Fitting an antibody to the charged and greasy surface of HigB

The mRNA interferase HigB poses a problem of mixed chemistry. At this site, arginines lie beside a hydrophobic patch of strand and a helix bearing aromatic side chains. A binder has to cover the greasy parts without burying charged or polar groups that lack a partner.

Target sequence: MRILSRSTLRNFGETHPDASEALKTWYYEASHADWQSPVDVKSAHRNASIIANNRVVFNIKGNSYRLIVAIRYDIGIIFIRFIGTHAEYDKVDAETI

Starting antibody Fv: VH: EVKLLESGPGLVQPSQTLSLTCTVSGFSLTTYAVSWVRQPPGKGLEWIAAIYSDDYKRYNSALKSRLSINRDTSKSQVFLKMNSLQTEDTAIYFCTRLENNKYFDYWGPGTMVTVSS VL: DIQMTQSPPSLSASLGDKVTITCQASQDLWNSVAWYQQKPGKAPRQLIRYANELELGTPSRFSGSGSGRDFSFSISNVASEDIASYYCLQDDDQWTFGAGTKLEIK

The two are predicted to dock like this:
């Protein structure tokens, strides 16, 4: 799938070096994936949270970081909406960010 | 067999609007995204714009203010318009199909556009 | 805003040589680089995706390597049909090609 954008994840990994390898692993898997529905996402990522507005919350490096994406399954695009610590995640609305 | 074919005016004057058409066959515009890429004579490739199977549109940020991409799925056609042409817009213009929405797998032969007084 | 610096701009080789082309990115691309071949008077063709994964139908004498900012593309046992220009491509927010490398046979 196409991810918009890798730079958002890279910039976060530069300021949070312990997240960098986990983000690269997630990016590689998602880039090669052909997820057609939330079921496919849950099959690949059991701990992912499927939420409203075509959004998914991934755990990155265990529970250290949260990645919020919006997925347009019909066109094969994943939009990066948020990447941050658990504490930062608690301050955002995952459905609207 | 997958085919793409560009058509355009050939010669245009500065400040005019370029209108290009890509006619596709062997696949549906409701299934695959199509993109425009240009190549100035003797130079490299530059991505211009893409239109996705659900009419979602993307533009090169440096050119976005001058660009419009549209389609007619019933005619299997994609259209590119570029306003305010300059001599540096002289190039071969290709239309191409997106593979997995990331990479360009099929290309047309290209159409030459010359911007000159 | 990602720059792709491709070198050399041109390359002359003998049949059977190994040649190497490089691309350097202005930012870490991880492995998100593709390589394209454009034969004279033809449209480009994708040869490699994800830095080192050969497309179906790409001869095994073509290879790619690298990650981060530094990427290489190699042709082993150069043949006359390999006369072309070669381009790296990155696909971050938008697509950016390298300036290209023209391969000629001497």
């Amino acid at each position: 799938m196409r991810i918009l954008s890798r730079s958002t994840l890279r910039n976060f990994g530069e300021t949070h070096p312990d997240a960098s390898e986990a983000l690269k692993t997630w990016y590689y898997e998602a880039s090669h994936a052909d997820w057609q529905s939330p079921v496919d996402v849950k099959s690949a990522h059991r701990n992912a949270s499927i939420i409203a507005n075509n959004r998914v919350v991934f755990n990155i490096k265990g529970n250290s970081y949260r990645l919020i994406v919006a997925i347009r399954y019909d066109i094969g695009i994943i939009f990066i909406r948020f990447i941050g610590t658990h504490a930062e995640y608690d301050k955002v609305d995952a459905e609207t960010i | 067999e997958v085919k793409l074919l560009e058509s355009g005016p050939g010669l245009v004057q500065p400040s005019q609007t370029l209108s290009l058409t890509c006619t596709v066959s062997g696949f549906s515009l409701t299934t695959y995204a199509v993109s425009w890429v240009r190549q100035p004579p003797g130079k490299g490739l530059e991505w211009i714009a893409a239109i996705y199977s659900d009419d979602y549109k993307r533009y090169n940020s440096a050119l976005k203010s001058r660009l419009s991409i549209n389609r007619d799925t019933s005619k299997s056609q994609v259209f590119l318009k570029m306003n305010s042409l300059q001599t540096e817009d002289t190039a071969i213009y290709f239309c191409t199909r997106l593979e997995n929405n990331k990479y360009f797998d099929y290309w047309g032969p290209g159409t030459m556009v010359t911007v000159s007084s | 805003d990602i720059q792709m610096t491709q070198s050399p701009p041109s390359l002359s080789a003998s049949l059977g040589d190994k040649v190497t082309i490089t691309c350097q990115a202005s930012q870490d691309l991880w492995n998100s680089v593709a390589w394209y071949q454009q034969k004279p008077g033809k449209a480009p063709r994708q040869l490699i995706r994800y830095a080192n994964e050969l497309e179906l139908g790409t001869p095994s004498r073509f290879s790619g390597s690298g990650s981060g900012r530094d990427f290489s593309f190699s042709i082993s046992n150069v043949a006359s049909e390999d006369i072309a220009s070669y381009y790296c491509l990155q696909d971050d927010d938008q697509w950016t090609f390298g300036a290209g490398t023209k391969l000629e046979i001497k």

All structures and effects described here came from modelling, with no experimental test. Numbering runs sequentially along each chain. Antibody residues are marked HC (heavy chain) or LC (light chain), and unmarked residues belong to HigB. Each step was compared with the current lead, initially the starting design.

Step 1 combined HC Y56H with LC L29E/S32T, and predicted binding was about unchanged. HC Y56, in CDR-H2, had rested on I75, I77 and F79, whereas histidine made no lasting contact. LC E29 formed a salt bridge with R6, and LC T32 hydrogen-bonded to it. Gains there may have offset the lost packing, but the swaps were not carried forward.

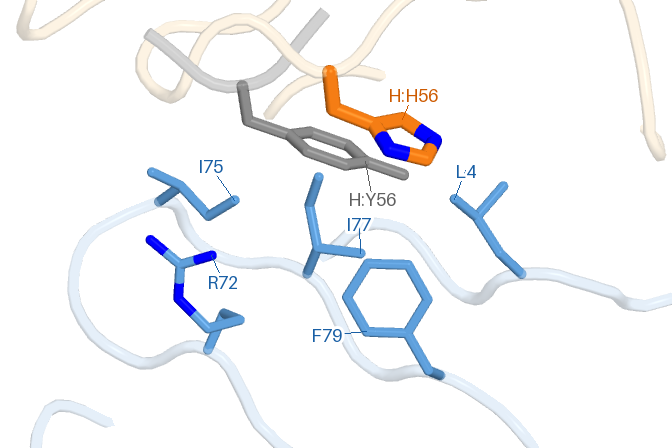
HC Y56H near I75, I77 and F79, with the old side chain gray, the new one orange and HigB residues blue. These views use one predicted model apiece and draw its polar contacts as dashes; the text follows the consensus of the predictions, so the two can differ.

Step 2, LC S32M in CDR-L1, also left predicted binding about level. Methionine traded serine's hydrogen bond to Y27 for packing against Y27 and Y28, apparently an even exchange. Serine stayed.

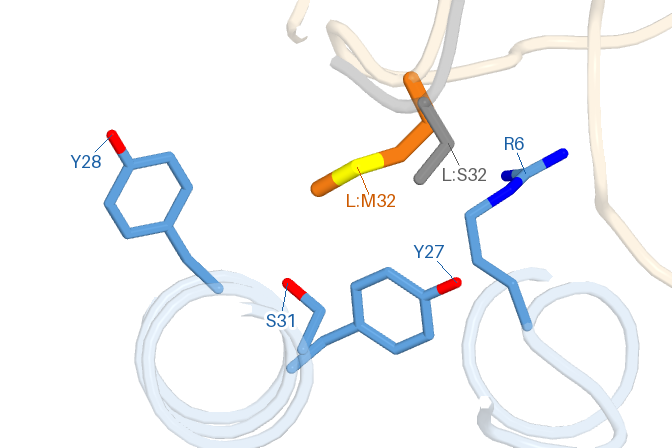
LC S32M beside R6, Y27 and Y28.

In step 3, HC K102Q was predicted to weaken binding sharply. The CDR-H3 lysine had lain against R2, and with glutamine the complex could not be modelled reliably. That contact alone does not explain so large a loss.

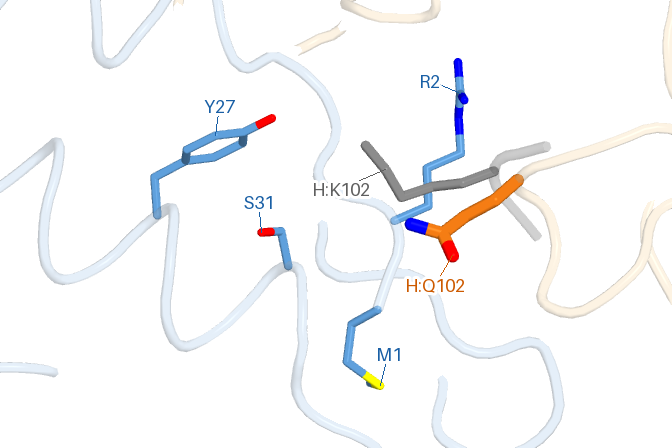
HC K102Q with M1, R2 and S31.

Step 4 introduced HC Y52H/Y56W/R58Y, which was predicted to diminish binding greatly. Both tyrosines had covered I75 and I77, while HC R58 only grazed L4. No dependable binding arrangement emerged. Reshaping CDR-H2 may have spoiled its fit to the hydrophobic patch, though no single swap can be blamed.

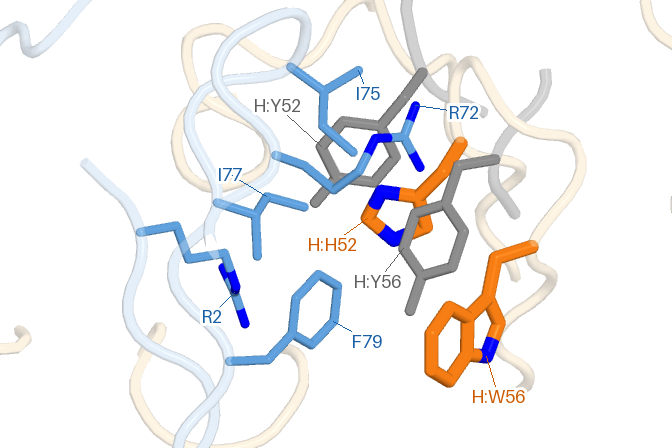
HC Y52H/Y56W facing I75, I77 and F79.

HC D54L, in step 5, made no real difference to predicted binding and was not kept. The CDR-H2 aspartate had formed a salt bridge with R72 and touched I75, but also sat near the like charge of D74. Leucine simply packed against D74, so losing both attraction and repulsion may have cancelled out.

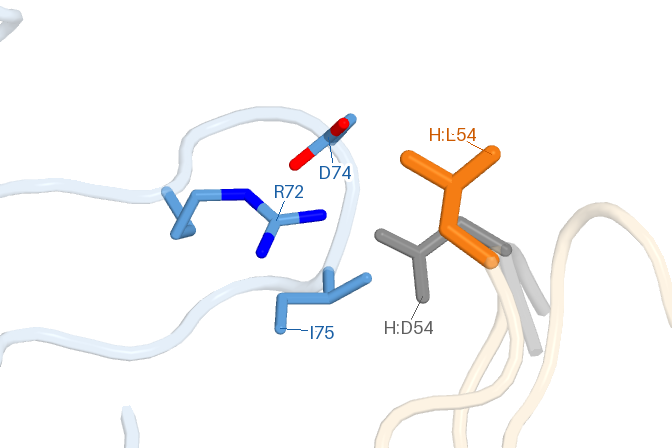
HC D54L among R72, D74 and I75.

Step 6 tried HC D54G, which was predicted to strengthen binding and became the current lead. Glycine gave up the salt bridge and only brushed R72. Since leucine had also removed the charge, relief from D74 seems an incomplete explanation. Glycine's small size or backbone freedom may have let the loop settle better.

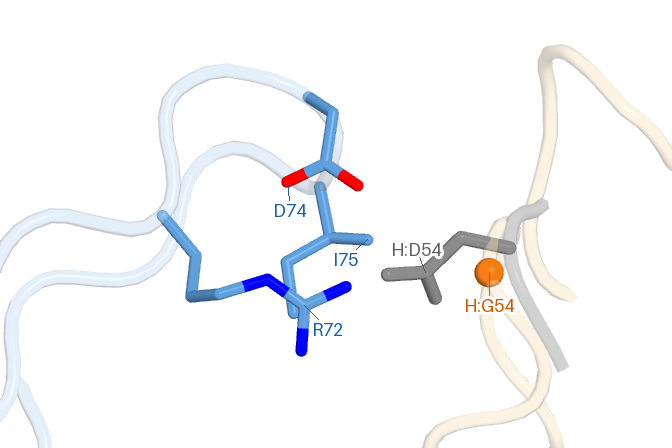
HC D54G near R72, D74 and I75.

Step 7 joined HC Y56F with LC Y50V/D92Q and was predicted to weaken binding severely. The variant had no reliable placement on HigB. It altered the ring over I77 and F79, the ring against S31 and H32, and an acid paired with R6, so the causes cannot be separated.

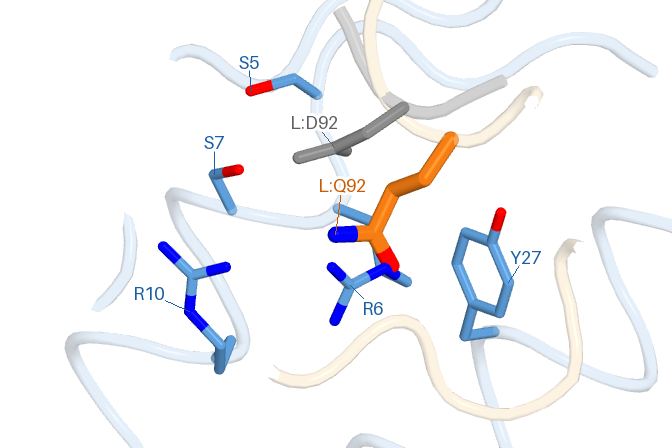
LC D92Q, overlaid on the current lead's pose, near R6, S7 and R10.

With HC N101L, step 8 was predicted to diminish binding. In the current lead this CDR-H3 asparagine had no persistent contact, while leucine packed against R2 and G76. Added contact was thus no guarantee of benefit, perhaps because a nonpolar group suited the nearby charge and backbone poorly.

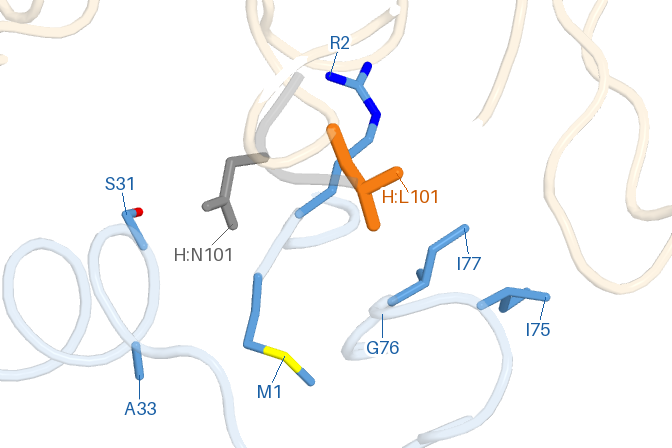
HC N101L beside R2 and G76.

Step 9, LC D92Y, was predicted to weaken binding drastically. This CDR-L3 aspartate had made a salt bridge with R6 and hydrogen bonds to the R6 and S7 backbone, where the helix begins. With tyrosine, no credible complex was found. A bulky, neutral ring probably could not replace a compact acid there.

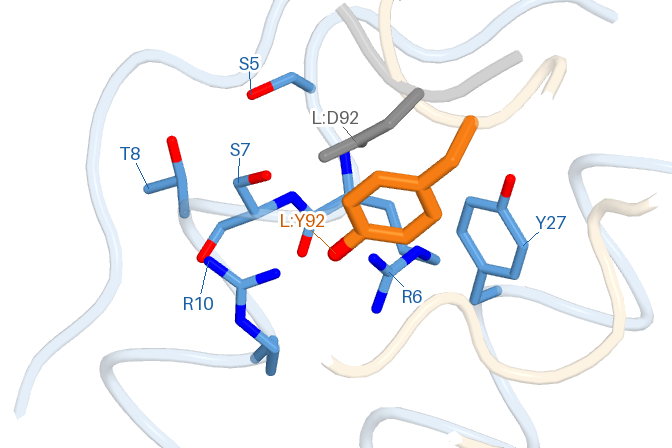
LC D92Y, overlaid on the current lead's pose, near R6, S7 and R10.

Step 10 brought together HC N100P and LC L29R/E53L, which were predicted to diminish binding. Neither residue at HC 100 held a steady contact. LC L29 had bonded to R6 through its backbone, whereas arginine put positive charge near R6 and R10. Leucine at LC 53 lost the glutamate's hydrogen bonds to Y28 and H32. Repulsion and lost bonds are both plausible causes.

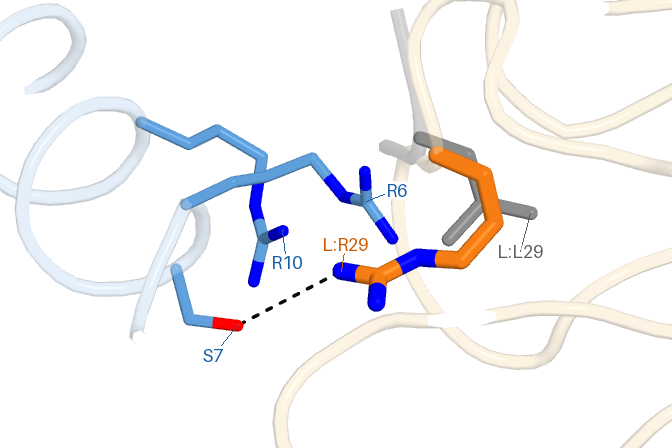
LC L29R near R6 and R10.

In step 11, LC W30D was predicted to weaken binding by a wide margin. The CDR-L1 tryptophan had nestled among R6, L9, R10, L23, K24 and Y27, and the aspartate variant could not be placed with confidence. Despite the positive neighbours, this spot seems to call for a broad nonpolar surface.

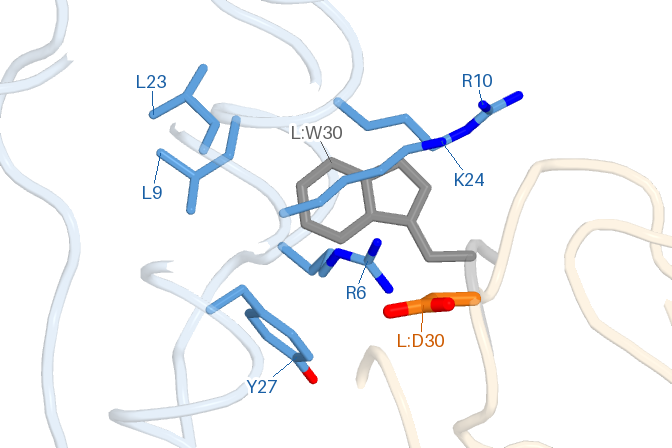
LC W30D among R6, L9, R10, K24 and Y27.

Step 12 made HC Y56S and was predicted to diminish binding steeply, leaving no trustworthy model of the complex. Serine is too small to cover I75, I77 and F79 as tyrosine had. Histidine's lost packing had been tolerated in step 1, but it retained a ring and came with other swaps that may have compensated.

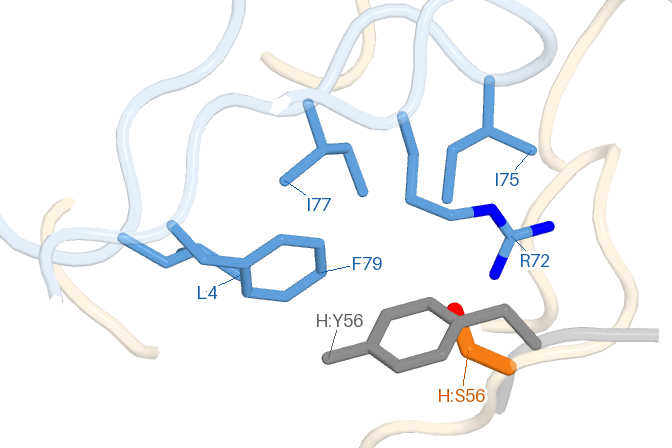
HC Y56S, overlaid on the current lead's pose, facing I75, I77 and F79.

LC Y50D, in step 13, was predicted to weaken binding. The CDR-L2 tyrosine had packed against S31 and H32 and hydrogen-bonded to the S31 backbone. Aspartate offered only a hydrogen bond to H32, and LC E53 lost its own bond to that residue. The ring's packing was probably missed.

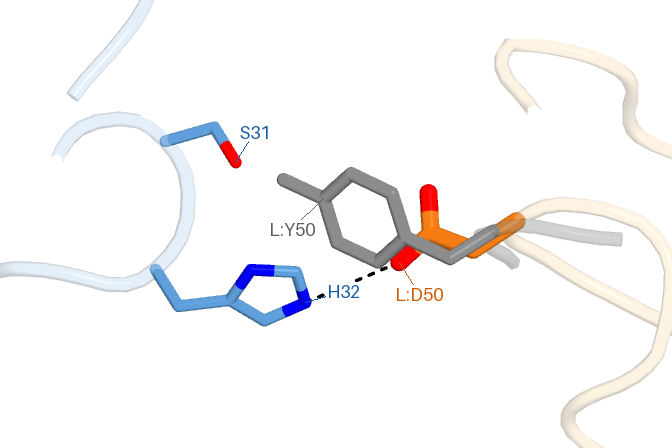
LC Y50D beside S31 and H32.

Step 14 combined HC Y52D with LC D28L/E53Q and was predicted to diminish binding heavily. No convincing complex resulted. The swaps put a charge where a ring had covered I75 and I77, removed an acid beside R10, and neutralized the partner of Y28 and H32. Any of these could have contributed.

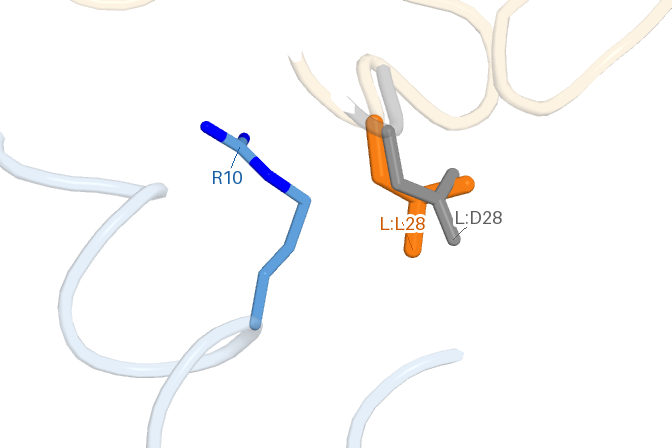
LC D28L next to R10.

Step 15, HC R58E/K102Q with LC W95F, was predicted to boost binding and became the current lead. HC R58 had packed against L4, while glutamate formed a salt bridge with R2. HC Q102 and LC F95 both kept their predecessors' contact with R2. The new charge pair is a likely contributor, though it was not isolated. HC K102Q had been very costly alone in step 3, so its effect apparently depended on the surrounding residues.

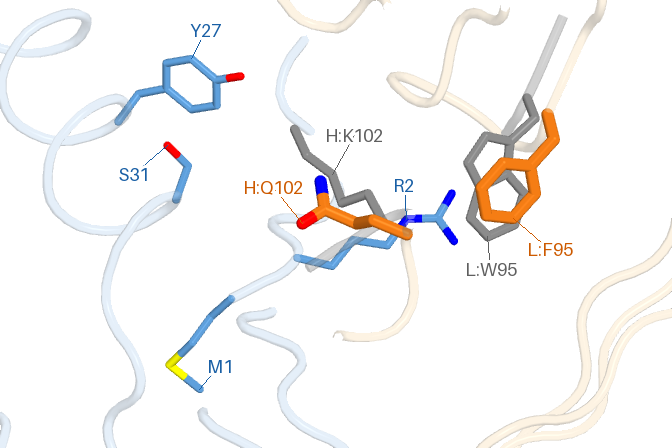
HC K102Q and LC W95F around M1 and R2.

In step 16, LC L29N/N31Y/D92L was predicted to weaken binding. LC 29 had little contact before or after. Tyrosine at LC 31 still touched Y28 but lost asparagine's hydrogen bond to Y27. Leucine at LC 92 kept a backbone bond to R6 and reached Y27, but forfeited the salt bridges to R6 and R10. That loss fits step 9, although the other swaps may share the blame.

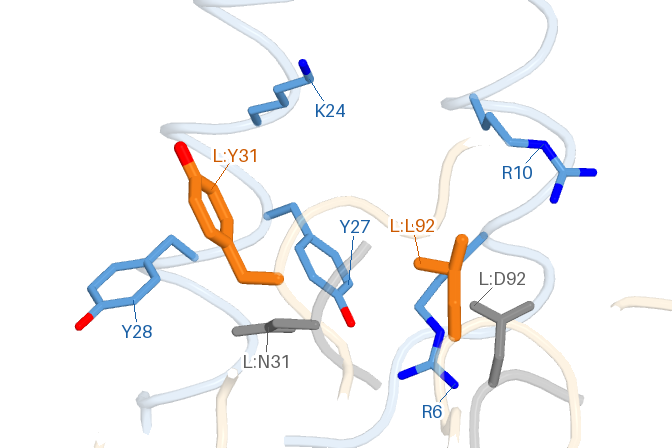
LC N31Y/D92L near R6, R10, Y27 and Y28.

Step 17 paired HC Y52F with LC Y50H/D91N, was predicted to strengthen binding, and was kept. HC F52 stayed on I77 and packed against R2 in place of hydrogen-bonding to it. LC H50 preserved ring packing on S31 and H32, with its hydrogen bond now going to H32. LC N91 exchanged a salt bridge to R6 for a hydrogen bond and gained a backbone bond to R2. The credit belongs to the combination.

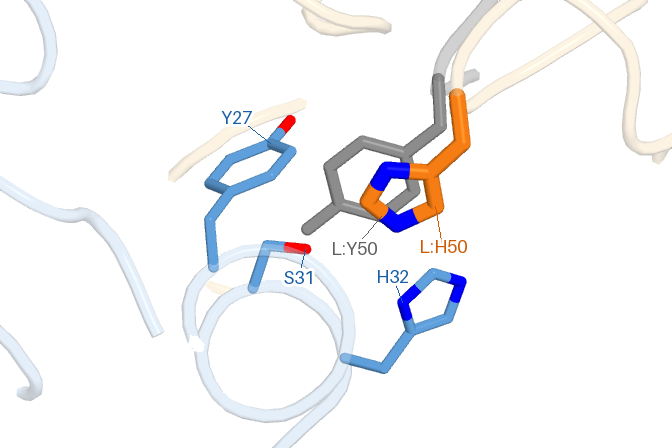
LC Y50H beside S31 and H32.

The best design overall carried HC Y52F/D54G/R58E/K102Q and LC Y50H/D91N/W95F. It was predicted to bind far more strongly than the start, with a confidently modelled interface.

Final sequence: VH: EVKLLESGPGLVQPSQTLSLTCTVSGFSLTTYAVSWVRQPPGKGLEWIAAIFSGDYKEYNSALKSRLSINRDTSKSQVFLKMNSLQTEDTAIYFCTRLENNQYFDYWGPGTMVTVSS VL: DIQMTQSPPSLSASLGDKVTITCQASQDLWNSVAWYQQKPGKAPRQLIRHANELELGTPSRFSGSGSGRDFSFSISNVASEDIASYYCLQNDDQFTFGAGTKLEIK

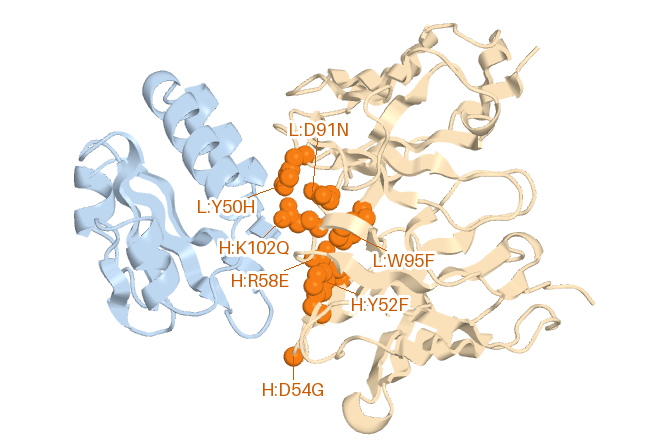
The whole final complex, with HigB pale blue, the antibody pale orange and side chains that differ from the start as orange spheres.

Against this surface of HigB, the predictions favor aromatic cover with well-placed acids. Tryptophan at LC 30 fills the space by L9, K24 and Y27, rings at HC 52 and HC 56 cover the patch around I77, and a ring at LC 50 meets S31 and H32. Aspartate at LC 92 pairs with R6 and R10, and glutamate at HC 58 pairs with R2. Not every salt bridge appears necessary, since glycine was preferred at HC 54 and asparagine served at LC 91. Neutral polar side chains at HC 100 to 102 reach HigB's backbone, while LC N31 and LC E53 hydrogen-bond to Y27 and H32, respectively.

The predictions argue against replacing those rings with small or acidic residues, removing the acid at LC 92, or putting leucine at HC 101. On less direct evidence, they also disfavor positive charge near R6 and R10.